The target is an SMI1/KNR4 family protein from Fusobacterium.

Target sequence: MSEFNWNNFISELKKFQKGIENIGGEFFREFKIGTPAKEEEILEVEKKLGYRIPEDFRDILLNYSSCFEYFWNIYKGVSEEQIKLPDNLKGIFAGDLHWELNVLVKFQEDNKDWIEECFPDYNNEYDRVWHNKMLFYEVGNGDYLAIELEKENYGKIAYLSHDYGDGHGYYLADNFKELLSNWSKVGCVGGEDWQWEVFYTEGKGIDPECENAKEWREYIFSKI

Starting minibinder sequence: MTRVERAAAQILRNIRQYVERGPPNAGTDGEKGRRAIVAYLKKIVRLDADELSEYIALVEAGAAGDADQRSYAEQYLAVVREYRDDLR

Here is the predicted structure of the unmutated complex.
């Protein structure tokens, strides 16, 4: 398998941006690639977190971008009038990939509050998913993406549902770079579990080679 | 879209999914469900009392056309109103 390639990742996102625009979708704001962090800035965050940021994500922050925003949708306004899609893909309405070094400490504080108020019992299977995670991505519906910190699954990308979502506890990728590689090949459809689940393959996570992903790319890229 | 309108659009999407998937938090009328809503308002929505009044109106309007969505919205908004009143 090829190693992670930042330029290929960016190329996939730009190709999807064009495809989404061609079918009448929108970017609410410009695709934003912030500058890499200085090592000093990362170390300061790690001191506050109390642990080292997992290496795949740390490398992205240090060498590529510390603040990233990629967001499109295929609906219009609050009425959410939606562009028609093939039946098996009808649940798709947006793509969303974002991260920012400077929110990680806030997300840790939010996680502690979520655990204390809602998910305090580590021995409960549902609650446990919220524990021992580094939150890095706010879905916006109350859910999060996080990096697993427990040894057995360390570095995997987990979905944390606040409300018994079907994707709760699913691993979307084995590490952060794999998430970027695979998710970009489907345009970062999500973050809600009901959106990316059409591309989910048990044991693999978000699967850019599944039939729905191939059909999605064919639809997006053949509408020129 | 304003910040308030964006927040309203988000919860309306959630409500549509709750109607499609079944009730969130299995037995969502319990204390655990209420706590999750309050946490969502504090951490995600992050609106002050005046903004929450506009938010409530937008959610009511957006859910009005479907009986199941209206039912979920009423339960959710009961918690929102209590939260807003506590901010005052």

Every structure and binding outcome described here comes from computation, and none has been measured.

The first mutant is R13K+I44M, written here as R13->K + I44->M. On the binder's first helix, R13 hydrogen-bonds to target Y75, forms a salt bridge with E80 and rests against F93. On its second helix, I44 lies against target E138, G140 and G142. Predicted affinity decreases relative to the starting sequence, which remains the working design. The mutant cannot be placed reliably on the target, and neither substitution can be singled out as the cause.

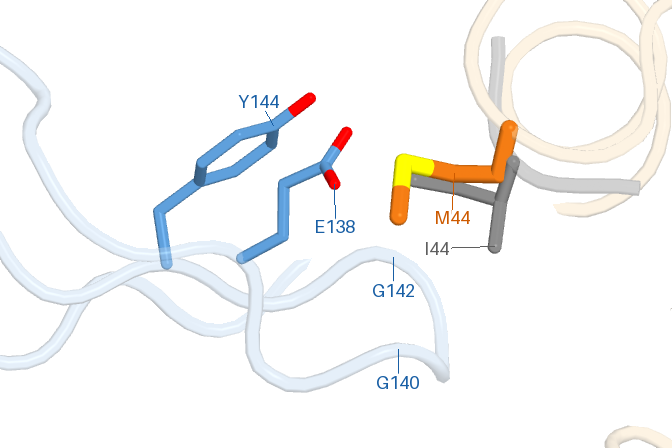
I44->M near target E138, G140 and G142, with the old side chain gray, the new one orange and target residues blue. Throughout, dashed lines are the polar contacts of just the one model drawn; some don't hold up in repeat predictions, and the text doesn't count them.

In M1->W + A26->L, the original binder residues both sit in loops, M1 against target V78 and A26 just grazing target Y164. Against the working design, the pair is predicted to leave binding about the same, and it is not kept. W1 covers target G77 and V78, while L26 reaches target D163. Extra hydrophobic contact at these spots seems to be worth little.

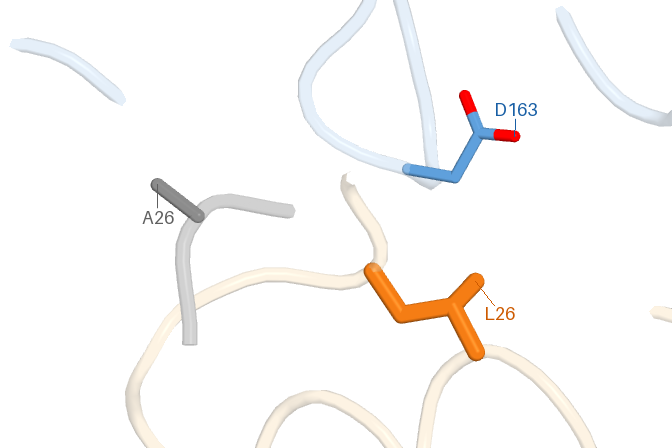
A26->L beside target D163, with the old binder superimposed on the new pose.

R21->K + R35->K alters a first-helix arginine that lies on target W194 and a second-helix arginine that brushes target E117 and C118. Were the binder to take on both, the expected result would be essentially no change in binding, so the arginines stay. K21 still meets target W194 and forms salt bridges with D166 and E197, suggesting that either long, positive side chain suits this acidic neighborhood.

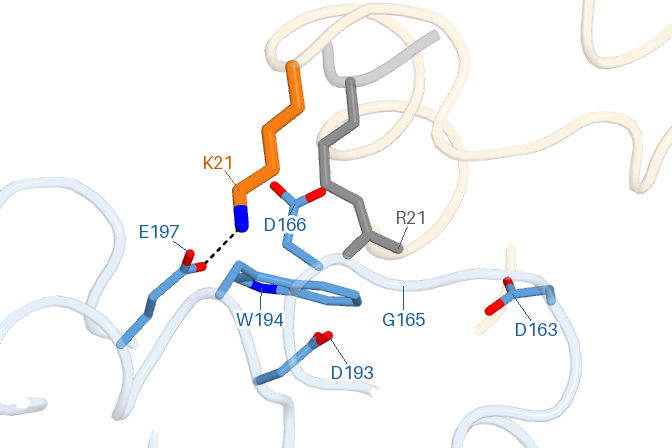
R21->K among target D166, W194 and E197.

K32->W + I44->H replaces the second-helix lysine paired with target D127 and the isoleucine beside target E138, G140 and G142. The predicted outcome is a loss of affinity, and the mutant is set aside. No dependable pose emerges. Tryptophan cannot preserve the salt bridge, but the histidine may contribute to the loss as well.

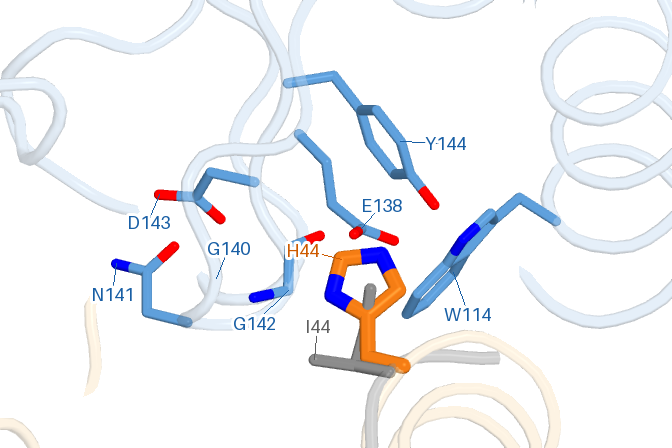
I44->H near target E138, G140 and G142, with the mutant overlaid on the earlier design's pose.

R13->M changes only the binder arginine that contacts target Y75, E80 and F93. By prediction, it leaves the binder holding the target less tightly, and R13 is retained. Although the new contacts are uncertain, the loss belongs to this position. Methionine is long and flexible but lacks arginine's charge and hydrogen-bond donors, so the polar tip probably matters.

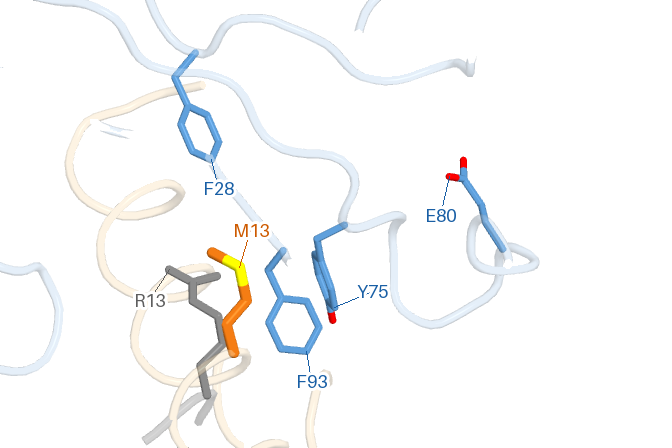
R13->M beside target Y75, E80 and F93.

R13->E + A26->V reverses the charge facing target E80 and enlarges the loop alanine near target Y164. Computed affinity falls below that of the working design, which stands. There is no trustworthy pose to inspect. Repulsion between binder E13 and target E80 is plausible, though the earlier methionine suggests that losing arginine is costly in itself, and the valine's share is unknown.

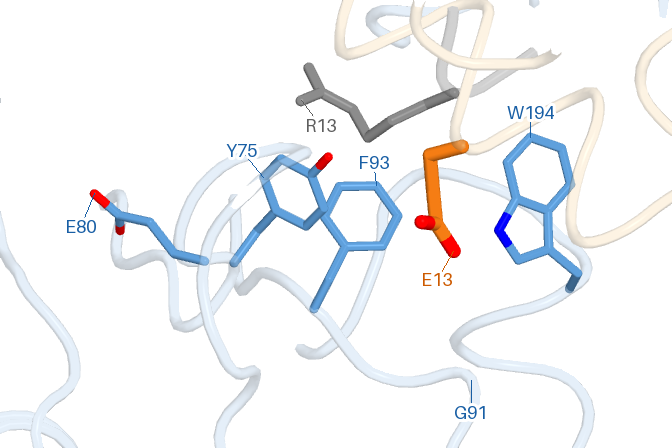
R13->E with target Y75, E80, F93 and W194.

A36->N + I44->Y enlarges two second-helix residues: A36, which scarcely reaches target W114, C118 and H162, and I44, next to target E138, G140 and G142. Compared with the working design, this is predicted to make a poorer binder, and it is dropped. Its placement is unresolved. Tyrosine may be too bulky beside the target's backbone, or asparagine too polar for its surroundings.

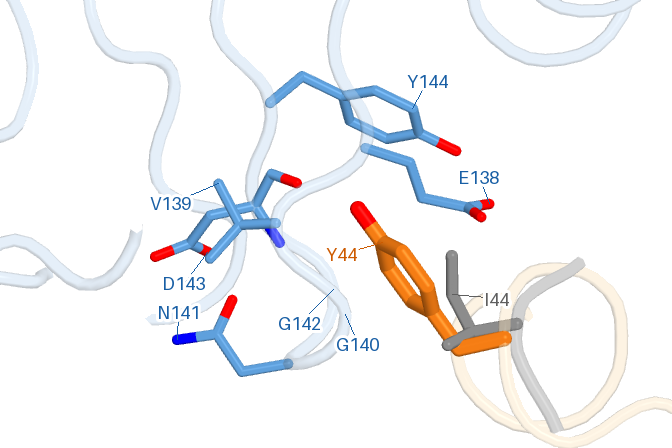
I44->Y near target E138, G140 and G142, with the mutant superimposed on the earlier design's pose.

R35->T + K43->R involves the arginine skimming target E117 and C118 and a second-helix lysine lying along target D110, D113 and W114. Were the binder to adopt both, the modelled result would be a large loss of binding, so neither is carried forward. Without a reliable pose, contacts cannot explain the drop. Threonine's weak preference for helices and arginine's broader tip are both possible causes.

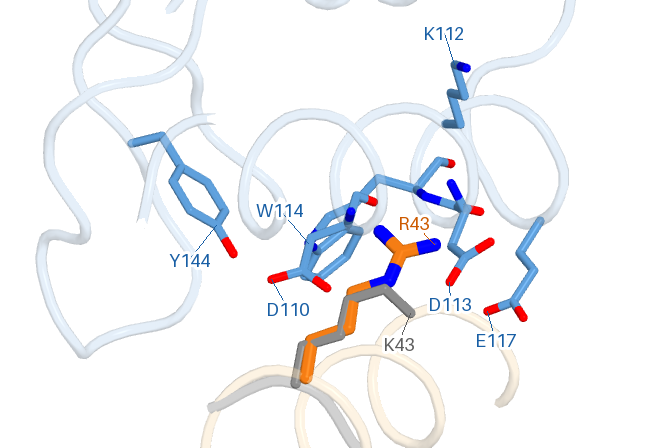
K43->R near target D110, D113, W114 and E117, with the mutant overlaid on the earlier design's pose.

R13->Y + Y40->R exchanges the arginine at target Y75, E80 and F93 and a second-helix tyrosine resting on target N141 and G142. The prediction is a loss of affinity, and the working design is unchanged. The mutant finds no convincing pose. The result fits a preference for arginine at binder position 13, although Y40->R may carry its own cost.

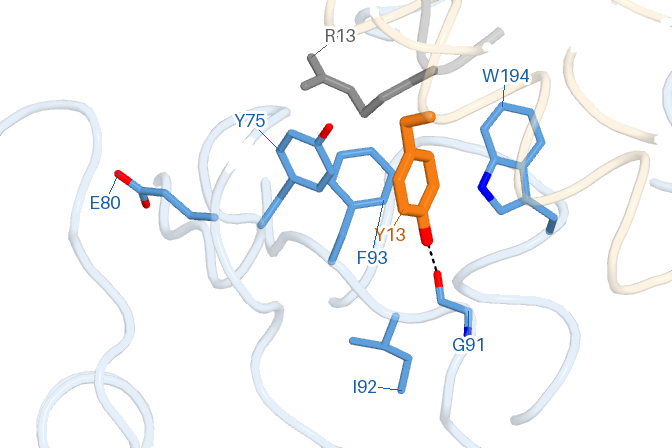
R13->Y beside target Y75, E80 and F93.

Y18->H + I44->K replaces a first-helix tyrosine hydrogen-bonded to target D163 and the isoleucine against target E138, G140 and G142. The binder is now expected to hold the target far more tightly, and this mutant becomes the working design. H18 preserves the bond to target D163. K44 stays against the glycines, forms a salt bridge with target E138 and hydrogen-bonds to the backbone of V139. Elsewhere, binder R46 no longer sits close to the like charge of target K106. Giving the target's glutamate a positive partner is the likeliest reason for the gain, though neither substitution is tested alone.

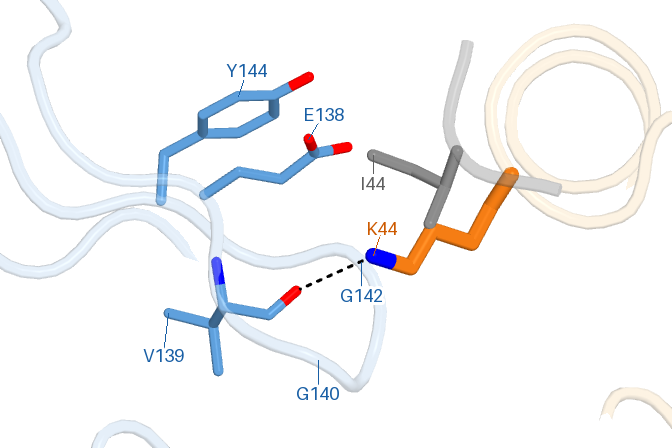
I44->K with target E138, V139, G140 and G142.

D29->G + A36->R changes a loop aspartate at the edge of target Y164 and the alanine just within reach of target W114, C118 and H162. Predicted affinity roughly matches that of the working design, and the pair is not adopted. G29 makes no lasting contact, while R36 lies against target C118, F119 and Y164. Binder R13, R21 and K32 give up contacts, which may offset the added packing.

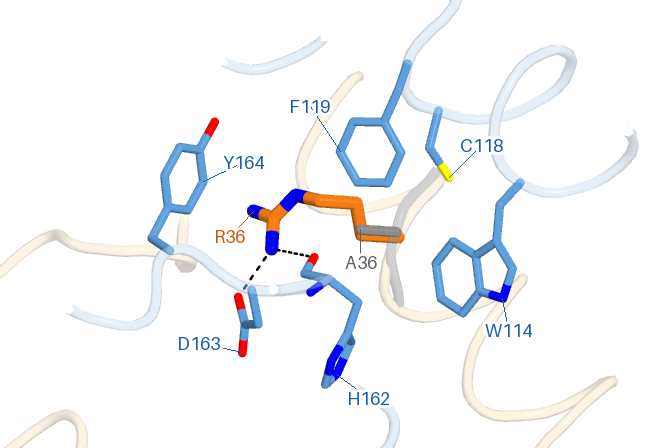
A36->R among target C118, F119 and Y164.

A36->I alone replaces that same alanine, with its faint contact to target W114, C118 and H162. Against the working design it is predicted to give a better binder, and it is carried forward. I36 nestles against target C118, F119 and H162, and binder R21 gains a salt bridge with target D193. A compact hydrophobic side chain probably fills space that alanine leaves open in this largely aromatic patch.

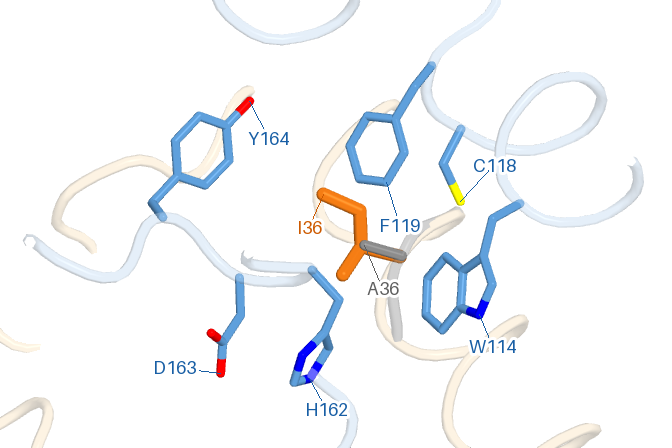
A36->I among target W114, C118, F119 and H162.

Q17->M + I36->Y alters a first-helix glutamine on target W194 and the isoleucine against target C118, F119 and H162. Were the binder to take these on, the computed result would be a loss of binding, so Q17 and I36 remain. M17 still rests on target W194, whereas Y36 leaves target C118 and F119 to lie along H162, D163 and Y164. The ring may be too large for the isoleucine's niche, although methionine could share the blame.

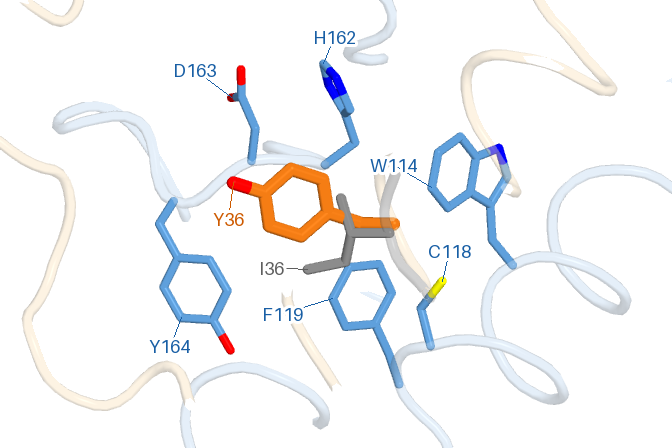
I36->Y with target C118, F119, H162, D163 and Y164.

R35->H + Y40->H replaces an arginine that now hydrogen-bonds to the backbone of target E117 and a tyrosine that now covers target G142 and H162. The predicted outcome is lower affinity, and both substitutions are discarded. H35 makes only glancing contact. H40 keeps target H162 and bonds to the backbone of N141, but leaves G142, while binder N14 shifts from target N141 to D163. The smaller side chains may fit this surface less fully.

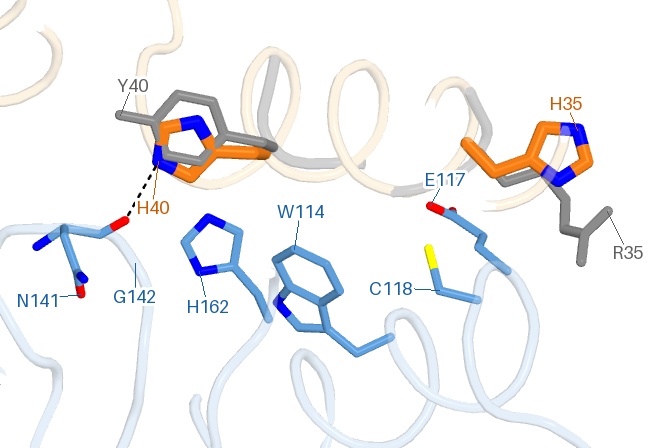
Y40->H and R35->H near target E117, C118, N141, G142 and H162.

Q10->S + P23->K changes a first-helix glutamine lying on target G140 and N141 and a loop proline with no consistent target contact. The modelled binder grips the target more tightly, and both substitutions join the working design. S10 hydrogen-bonds to the backbone of target G140, and K23 forms a salt bridge with target D166. Binder N14 now bonds to target N141 and D163, as binder H18 loses its bond to the latter. Better polar pairing probably helps, but the credit cannot be divided.

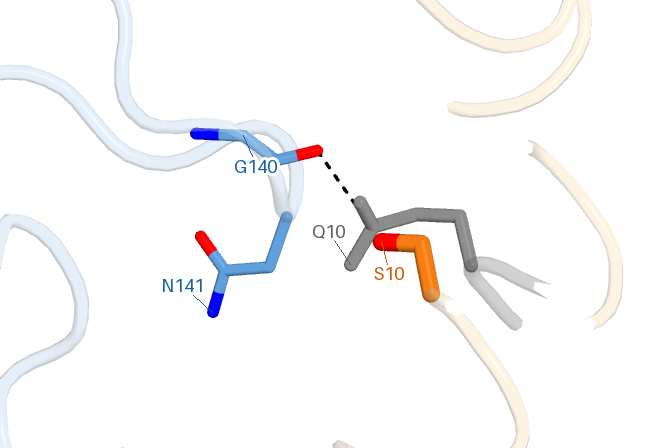
Q10->S beside target G140 and N141.

K23->N + R35->W removes the lysine paired with target D166 and the arginine bonded to the backbone of target E117. Computed affinity is about level with that of the working design, which is kept. N23 hardly reaches target D166, and W35 leans on target C118. Either the salt bridge contributes little, or new contacts, including binder R13 against target W194, make up for it.

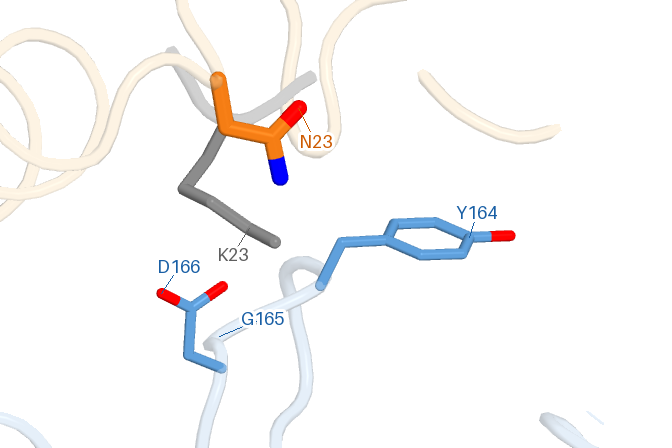
K23->N near target Y164, G165 and D166.

N14->T replaces the first-helix asparagine that hydrogen-bonds to target N141 and D163. Relative to the working design, it is predicted to leave binding much the same, and N14 stays. T14 only grazes those residues and target W194, while binder R13 regains its salt bridge with target E80 and binder A26 meets target Y164. The asparagine's bonds appear dispensable, or can be compensated for nearby.

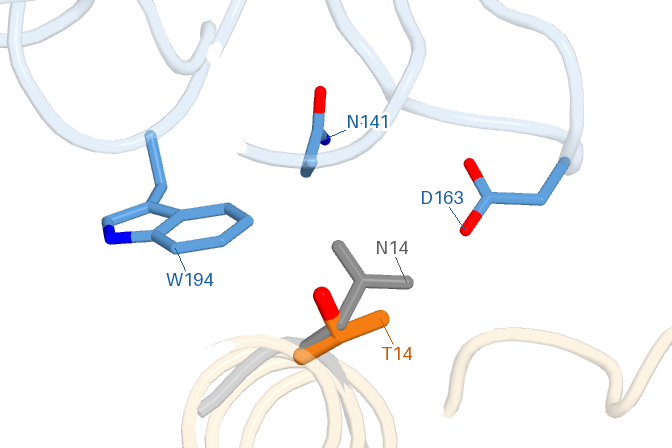
N14->T with target N141, D163 and W194.

The best design overall carries Q10->S + Y18->H + P23->K + A36->I + I44->K and is predicted to bind far better than the starting sequence.

Final sequence: MTRVERAAASILRNIRQHVERGKPNAGTDGEKGRRIIVAYLKKKVRLDADELSEYIALVEAGAAGDADQRSYAEQYLAVVREYRDDLR

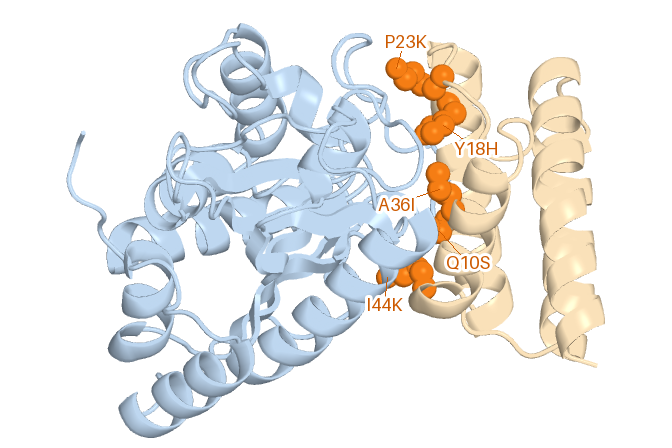
The whole final complex, with the target pale blue, the binder pale orange and the side chains that differ from the start as orange spheres.

For this target, the predictions favor two helices that bring positive side chains to its acidic residues and modest hydrophobic bulk to its aromatic ones. On the binder's second helix, they favor lysine at 44, facing target E138, and isoleucine at 36, against target C118, F119 and H162. The lysine accompanies the largest predicted gain, together with H18, while the isoleucine's benefit is seen on its own. Binder Y40, over target G142 and H162, and binder K43, against target D113, W114 and E117, appear worth preserving, though the evidence comes from paired substitutions.

On the first helix and the following loop, the predictions favor arginine at 13 beside target F93, a long positive side chain at 21 near target D166, W194 and E197, and the combination of a small hydrogen-bonding serine at 10 with lysine at 23. Binder positions 1, 14, 26 and 29 seem more tolerant. The predictions argue against replacing R13 and, less directly, against methionine or rings at 44, asparagine or tyrosine at 36, arginine or histidine at 40, and especially R35->T + K43->R.